The surface that this nanobody (VHH) covered on ribonuclease VapC, from a Chloroflexota bacterium, consisted of helices and adjoining loops, with leucines and aromatic residues set among charged ones. None of the binders was made or assayed; all structures and binding effects were computed.

Target sequence: MPVFLDTNIILRHLLRDDEEKAYRCKDFLSQLEQAKIKARTSDIVIHEVVFVLERTYRQPKAEIRDLLLPIILFPGLILPGKRQYARAFDLYVGKNISFADASNAALMERLNITEVVSYDLHFDRIEGLKRIEP

Starting binder sequence: QVQLQESGGGLVQAGGSLRLSCAASGNLFNINRMGWYRQAPGKERELVAGINRDGDTNYADSVKGRFTISRDNAKNTVYLQMNSLKPEDTAVYYCAVLKRERSDFAYLRTYWGQGTQVTVSS

Predicted structure:
Amino acid sequence: MPVFLDTNIILRHLLRDDEEKAYRCKDFLSQLEQAKIKARTSDIVIHEVVFVLERTYRQPKAEIRDLLLPIILFPGLILPGKRQYARAFDLYVGKNISFADASNAALMERLNITEVVSYDLHFDRIEGLKRIEP
Amino acid sequence: QVQLQESGGGLVQAGGSLRLSCAASGNLFNINRMGWYRQAPGKERELVAGINRDGDTNYADSVKGRFTISRDNAKNTVYLQMNSLKPEDTAVYYCAVLKRERSDFAYLRTYWGQGTQVTVSS
Repeated sequence: MPVFLDTNIILRHLLRDDEEKAYRCKDFLSQLEQAKIKARTSDIVIHEVVFVLERTYRQPKAEIRDLLLPIILFPGLILPGKRQYARAFDLYVGKNISFADASNAALMERLNITEVVSYDLHFDRIEGLKRIEP
Repeated sequence: QVQLQESGGGLVQAGGSLRLSCAASGNLFNINRMGWYRQAPGKERELVAGINRDGDTNYADSVKGRFTISRDNAKNTVYLQMNSLKPEDTAVYYCAVLKRERSDFAYLRTYWGQGTQVTVSS
């Protein structure tokens, strides 16, 4: 049975405030990388990590991608639709839009949805999407 | 391995000014952000000011307009100019550096100085 991977495990590795706990978190993540164990996570966890790195630690979007995307793609990490995060990060970095909007746009591309009902003008930055107001 | 040496702390009367300096040495590759934190007795350590590699800065609300962070890249030194000091600013001030590092995969490590005492008398 897989366990659930919580936000703080990723953050303790990424933001080494407590060296002993950071090492243990790194070791656990390494086992996910090697597919020795499996753990499930959620999109909410991924978005919390991005929020902390962006808002609390003021990291640039490209740095956040470089830190987090490799972890998301670990073979032992179970997250439905996780492959779309590569595209979500491309949009997040390349179009300078929120991670939420980038994630939704990546989902729309995978589902072949080309029209979005929204008042958010940021969708106009995304090639191939047509924004519609209600 | 990054070593941080703070200087410039001391005792000052309310309304006065101090300038803190923090010189960084060692492996200074991939430093993403430098900053100042402070910790008063019985309180948690809090961010005072930070400066990113690109020069973007941010400040705690309690010090905005009174404190200015800057850096000298040639000297690998970050400064905190503290004006209009209040007794509430009394704390140990710590320099911090946020560095991208890698073991099996990437992470950010915070390096801390030993701290310098700032005491503001009423």

Residues were numbered sequentially along each chain, not by an antibody scheme. At the outset, the binder's CDR1 and CDR2 met target R58 and Q59, while CDR3 reached from target H13–R16 to K26–E33, Y57–L67 and F74. Each variant was derived from and compared with the running best, initially the starting binder.

## Variant 1: F105W

F105W, in CDR3, was predicted to strengthen binding. The phenylalanine had rested against target H13, K26, L29, S30, E33 and F74. Tryptophan kept these neighbours and added a hydrogen bond to E33, suggesting that the site suited an aromatic ring bearing a donor. Although binder L98 lost its packing on target Y57, and binder A106 its backbone hydrogen bond to H13, this variant became the running best.

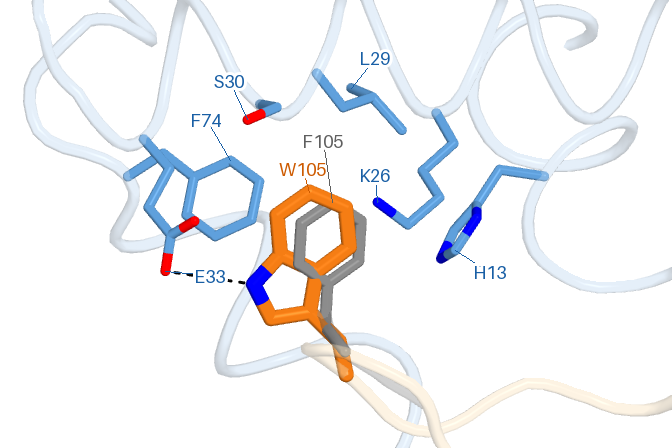
F105W beside target H13, L29, E33 and F74, with the old side chain in gray, the new one in orange and target residues in blue. Each close-up shows one of several predicted models, with close polar atoms joined by dashes; the text goes by what most predictions agree on, which may be fewer bonds.

## Variant 2: Y107R

The CDR3 mutation Y107R left predicted affinity essentially unchanged. Arginine preserved the tyrosine's packing on target L14 and R16 and also reached K26, but brought a positive charge close to R16. Elsewhere, binder D56 gained a salt bridge to target R58 and binder D104 lost one to K26. Gains and losses may have cancelled, and Y107 was retained.

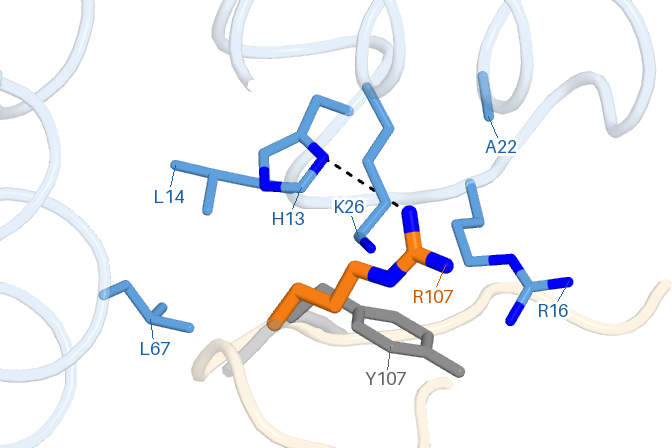
Y107R with target L14, R16 and K26.

## Variant 3: L98W

With L98W in CDR3, predicted affinity fell sharply. Both side chains only grazed target Y57 and Q59, so the extra bulk added no direct packing. Binder N32 gained contact with target E63, while binder L108 came away from L67. The indole may have disturbed the loop, but the contacts did not account for so large a loss.

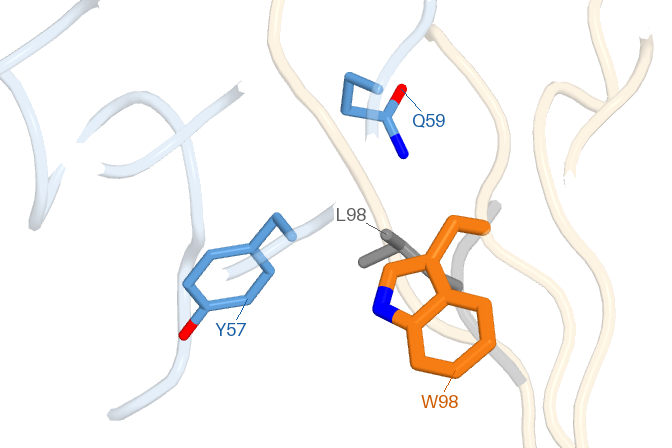
L98W near target Y57 and Q59.

## Variant 4: S103Q

S103Q, also in CDR3, was predicted to be tolerated, without benefit. Serine had made marginal contact with target R16 and K26, and the longer glutamine packed against K26. Meanwhile, binder R33 lay close to the like-charged target R58. Packing on a flexible lysine apparently offered little, and the mutation was not kept.

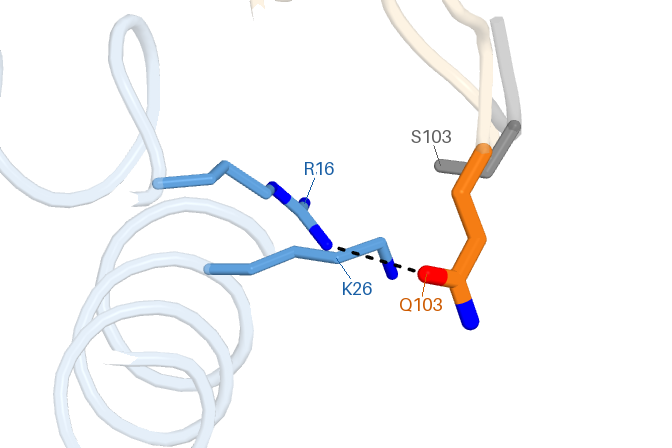
S103Q near target R16 and K26.

## Variant 5: L108Q

The variant carrying L108Q came out far behind in the prediction. This CDR3 leucine had packed against target L15, Q59 and L67 while its backbone hydrogen-bonded to that of L14. With glutamine, the binder could not be placed reliably, so no new contacts could be assigned. A polar amide was probably a poor match for a site flanked by leucines.

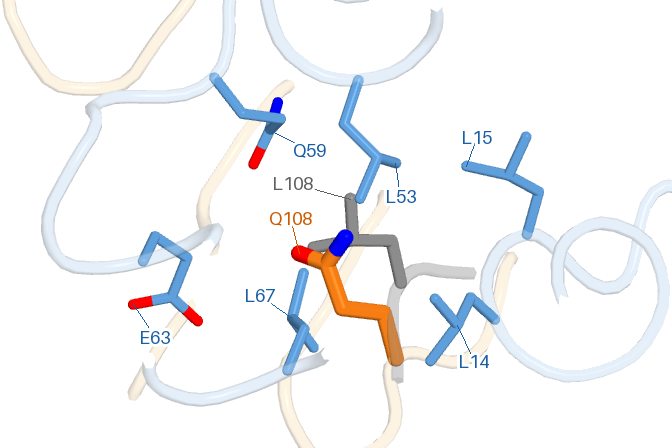
L108Q among target L14, L15, Q59 and L67.

## Variant 6: S103G and W105R

Together, the CDR3 mutations S103G and W105R were predicted to weaken binding. Glycine gave up the serine's slight contact with target R16 and K26. Arginine formed a salt bridge with E33 and still packed on H13 and F74, but lost the tryptophan's packing on K26, L29, S30 and E33. The charge pair may not have replaced the broad ring, though added flexibility from glycine could also have contributed.

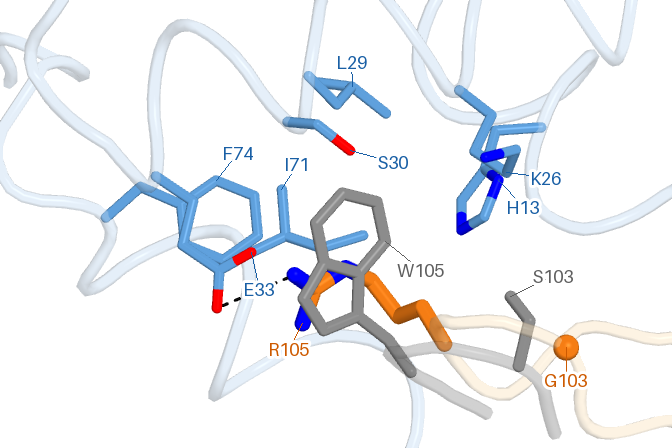
W105R and S103G with target H13, K26, L29, E33 and F74.

## Variant 7: R33F and D104R

Combining R33F in CDR1 with D104R in CDR3 raised predicted affinity greatly. Binder position 33 switched from packing on target R58 to packing on Y57, exchanging a pair of cations for a pair of aromatic rings. D104 had formed a salt bridge with target K26 but sat near the like-charged E33, whereas R104 packed on E33 and formed a salt bridge with it.

In CDR2, N52 and D56 also gained packing on target R58, and T57 a backbone hydrogen bond to it, while binder W105 lost contact with K26. Both mutations plausibly relieved repulsion, and their shares could not be separated. Both entered the running best.

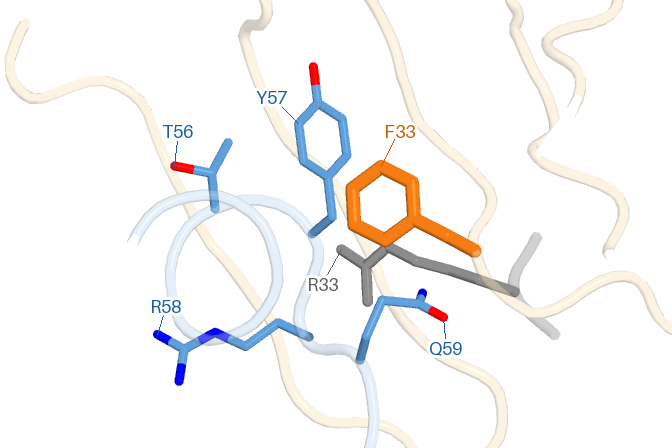
R33F beside target Y57 and R58.

## Variant 8: L108I

L108I, a conservative change in CDR3, was inferior by the score. Isoleucine retained the backbone hydrogen bond to target L14 and the packing on L15, Q59 and L67, and binder F33 gained contact with R58. However, binder T110 lost its backbone hydrogen bond to L15 and its packing on D17. Branching nearer the main chain may have shifted this stretch, implying that shape mattered as well as hydrophobicity.

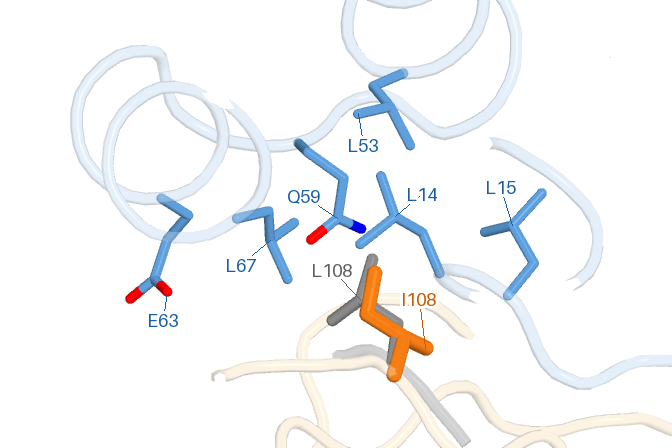
L108I among target L14, L15, Q59 and L67.

## Variant 9: F33V

In CDR1, F33V was predicted to be severely damaging. Valine only brushed target Y57, R58 and Q59, where phenylalanine had packed on Y57. Binder D56 lost its packing on R58, and T57 and T110 lost their backbone hydrogen bonds to R58 and L15, respectively. This single change supported a substantial role for the ring, which may have helped seat the other loops.

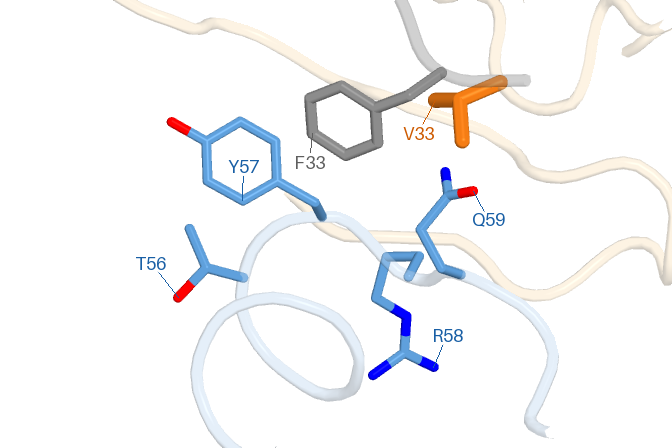
F33V near target Y57, R58 and Q59.

## Variant 10: W105D and A106L

Predicted affinity fell when W105D and A106L were introduced together in CDR3. Aspartate abandoned the tryptophan's site at target H13, L29, S30, E33 and F74, keeping only a glancing contact with L67. Leucine packed on P70 and F74 and hydrogen-bonded through its backbone to H13, whereas alanine had scarcely reached the target.

The binder's framework also became involved, with E44 forming salt bridges to target R12 and K21, while binder R104 and R109 lost theirs to E33 and E19. Loss of the indole was a plausible cause, but neither mutation was tried alone.

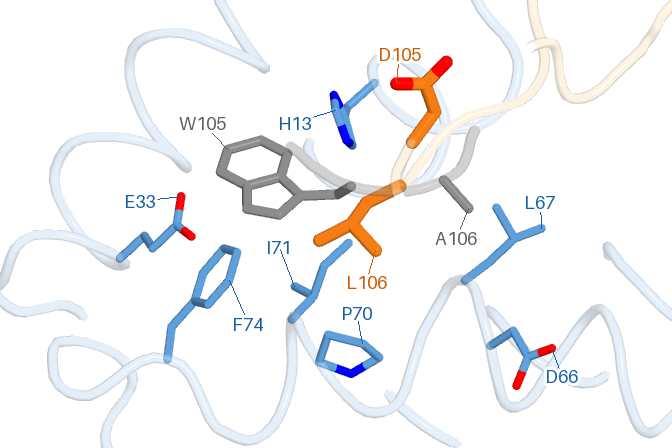
W105D and A106L with target H13, E33, L67, P70 and F74.

## Variant 11: N52S

N52S in CDR2 came out level with the running best in the prediction. Serine still packed on target R58 but lacked the asparagine's hydrogen bond to the R58 backbone. Binder Y37, in the framework, gained a hydrogen bond to target Y57. The original bond seemed dispensable or replaceable, and N52 stayed.

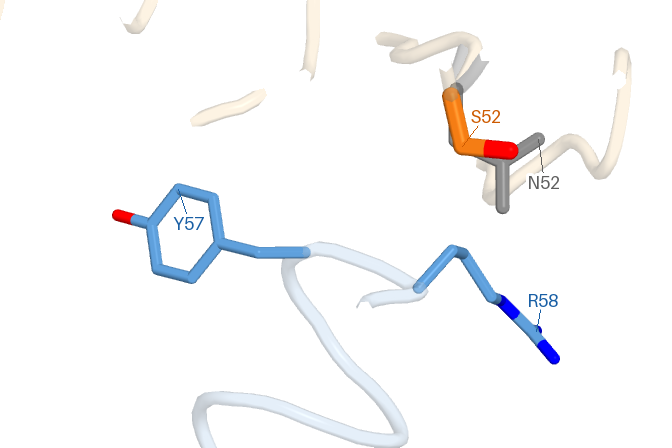
N52S beside target Y57 and R58.

## Variant 12: N52D

At the same CDR2 position, N52D was predicted to weaken binding. Aspartate kept the packing on target R58 but traded the hydrogen bond to its backbone for a salt bridge. Binder D56 likewise went from packing on R58 to a salt bridge, while T57 lost its hydrogen bond to R58 and W112 its bond to the target D17 backbone. Since serine had been tolerated, the cost probably came from the charge and accompanying rearrangement rather than from the missing amide.

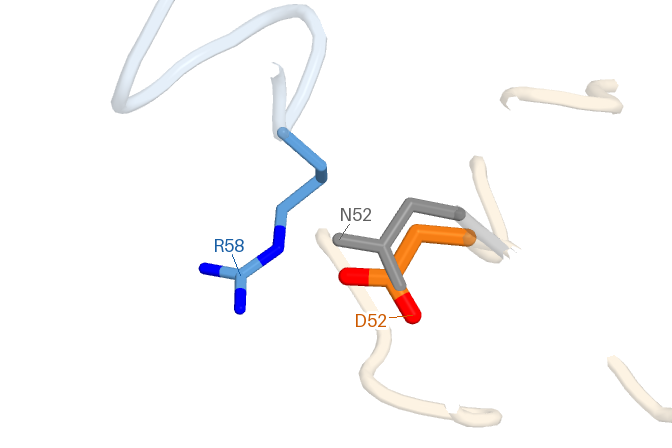
N52D beside target R58.

## Variant 13: R109Q

The CDR3 mutation R109Q came out ahead in the prediction. Arginine had formed a salt bridge with target E19. Glutamine held E19 through a hydrogen bond, and additionally packed on R16 and hydrogen-bonded to its backbone. A shorter, neutral side chain probably fitted better beside this positively charged residue. The mutation was carried into the running best.

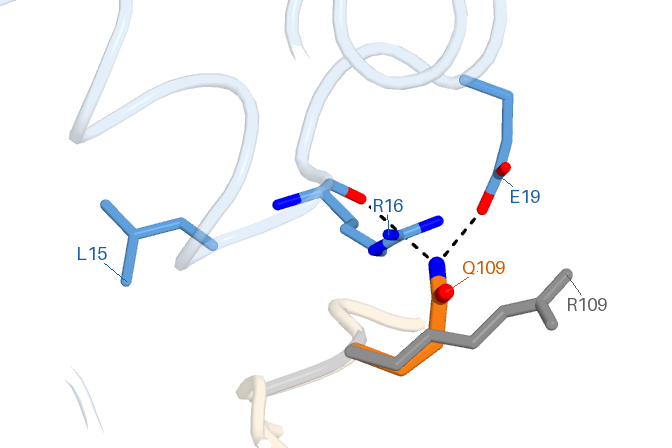
Position 109 (R109Q) with target R16 and E19.

## Variant 14: N58P and R100P

The pairing of N58P in CDR2 with R100P in CDR3 was inferior by the score. N58 had packed on target T56 and hydrogen-bonded to its backbone, while proline packed on R58 instead. P100 hardly reached target E63, losing the arginine's packing and salt bridge. Binder T57 also lost its hydrogen bond to R58, although A106 gained packing on L67. Either the missing polar contacts or proline's backbone constraints could have been responsible, at either position.

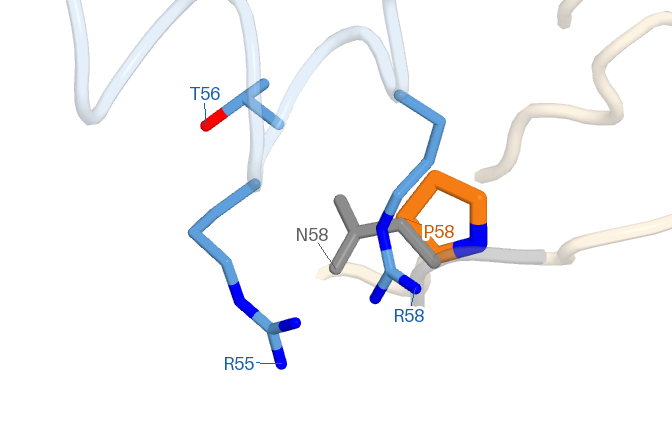
N58P near target T56 and R58.

## Variant 15: T110D

T110D, in CDR3, caused a steep fall in predicted affinity. Threonine had hydrogen-bonded to the backbone of target L15 through both its own backbone and its hydroxyl, and had packed on D17. Aspartate kept only the packing, and binder W112 lost its hydrogen bond to the D17 backbone. A carboxylate could not replace the hydroxyl as a donor and may have been repelled by D17. A new hydrogen bond from binder S103 to target K26 did not compensate.

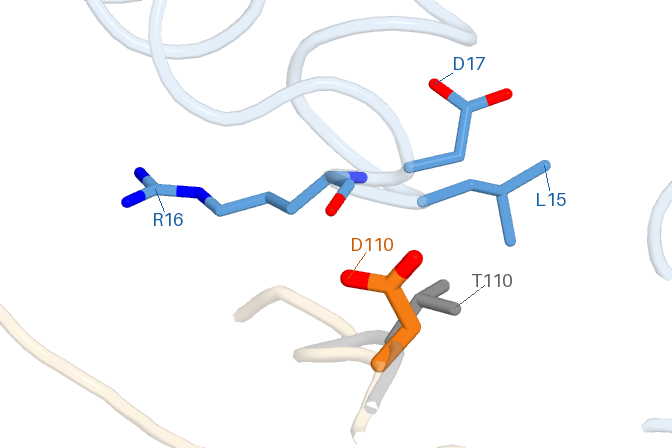
T110D with target L15, R16 and D17.

## Variant 16: R104P

The prediction was about the same with R104P in CDR3. Proline made no consistent target contact, forfeiting the arginine's packing and salt bridge with E33. Binder A106 gained packing on target L67, and W105 lost it on L29. The salt bridge therefore appeared inessential, and any earlier benefit of D104R may have come from removing the acid. R104 remained in place.

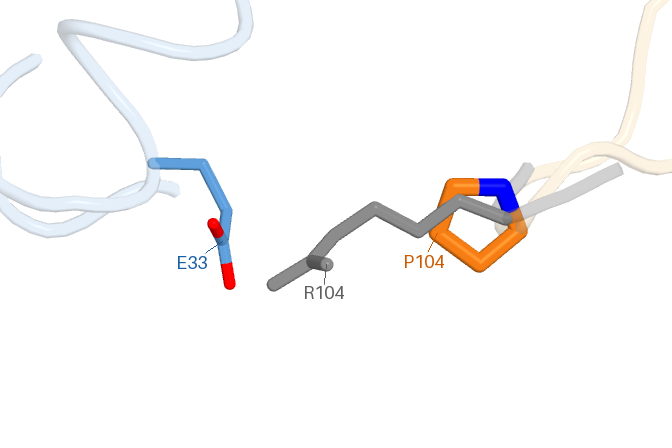
R104P near target E33.

## Variant 17: N52F and Y107K

N52F in CDR2 and Y107K in CDR3 were jointly predicted to weaken binding drastically. N52 had packed on target R58 and hydrogen-bonded to its backbone, and Y107 had packed on L14 and R16. The variant gave no dependable binding arrangement, so new contacts could not explain the result. The earlier tolerance of arginine at 107 cast some suspicion on the bulky F52, but lysine could not be excluded.

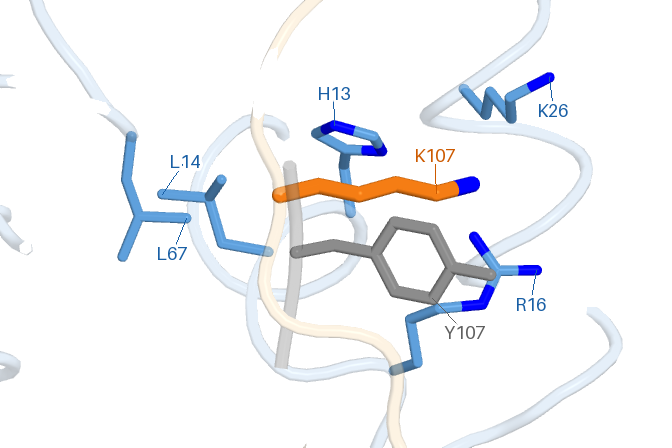
Y107K with target L14, R16 and K26.

## The best design and the target's preferences

The best design was variant 13, carrying R33F, D104R, W105 in place of F105, and R109Q. It came out far ahead of the starting binder in the prediction, with a confidently modelled interface.

Final binder sequence: QVQLQESGGGLVQAGGSLRLSCAASGNLFNINFMGWYRQAPGKERELVAGINRDGDTNYADSVKGRFTISRDNAKNTVYLQMNSLKPEDTAVYYCAVLKRERSRWAYLQTYWGQGTQVTVSS

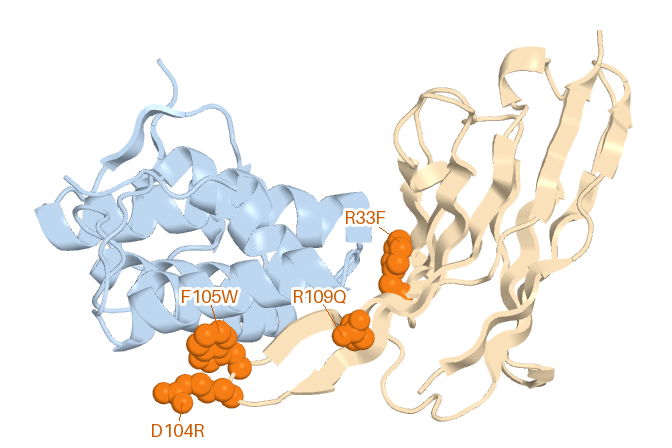
The final complex, with the target in pale blue, the binder in pale orange and side chains that differ from the start as orange spheres.

The predictions favored aromatic side chains at two binder positions: phenylalanine at 33 against target Y57, and tryptophan at 105, packed among H13, L29 and F74 and hydrogen-bonded to E33. They also favored a close fit of CDR3 along target L14–E19, with leucine at 108, neutral glutamine at 109 and the threonine hydroxyl at 110. Several of these contacts were to the target's backbone. Around target T56 and R58, a small, neutral polar residue suited binder position 52. Positions 103, 104 and 107 each tolerated a substitution, while the value of N58 and R100 was not separately established.

The predictions disfavored a small side chain at 33, a bulky ring at 98, glutamine or isoleucine at 108, and aspartate at 52 or 110. Charged replacements at 105 and prolines at 58 and 100 also fared poorly, though only as parts of double mutants. Overall, the modelled interface rewarded well-fitted packing and backbone hydrogen bonds more consistently than added salt bridges.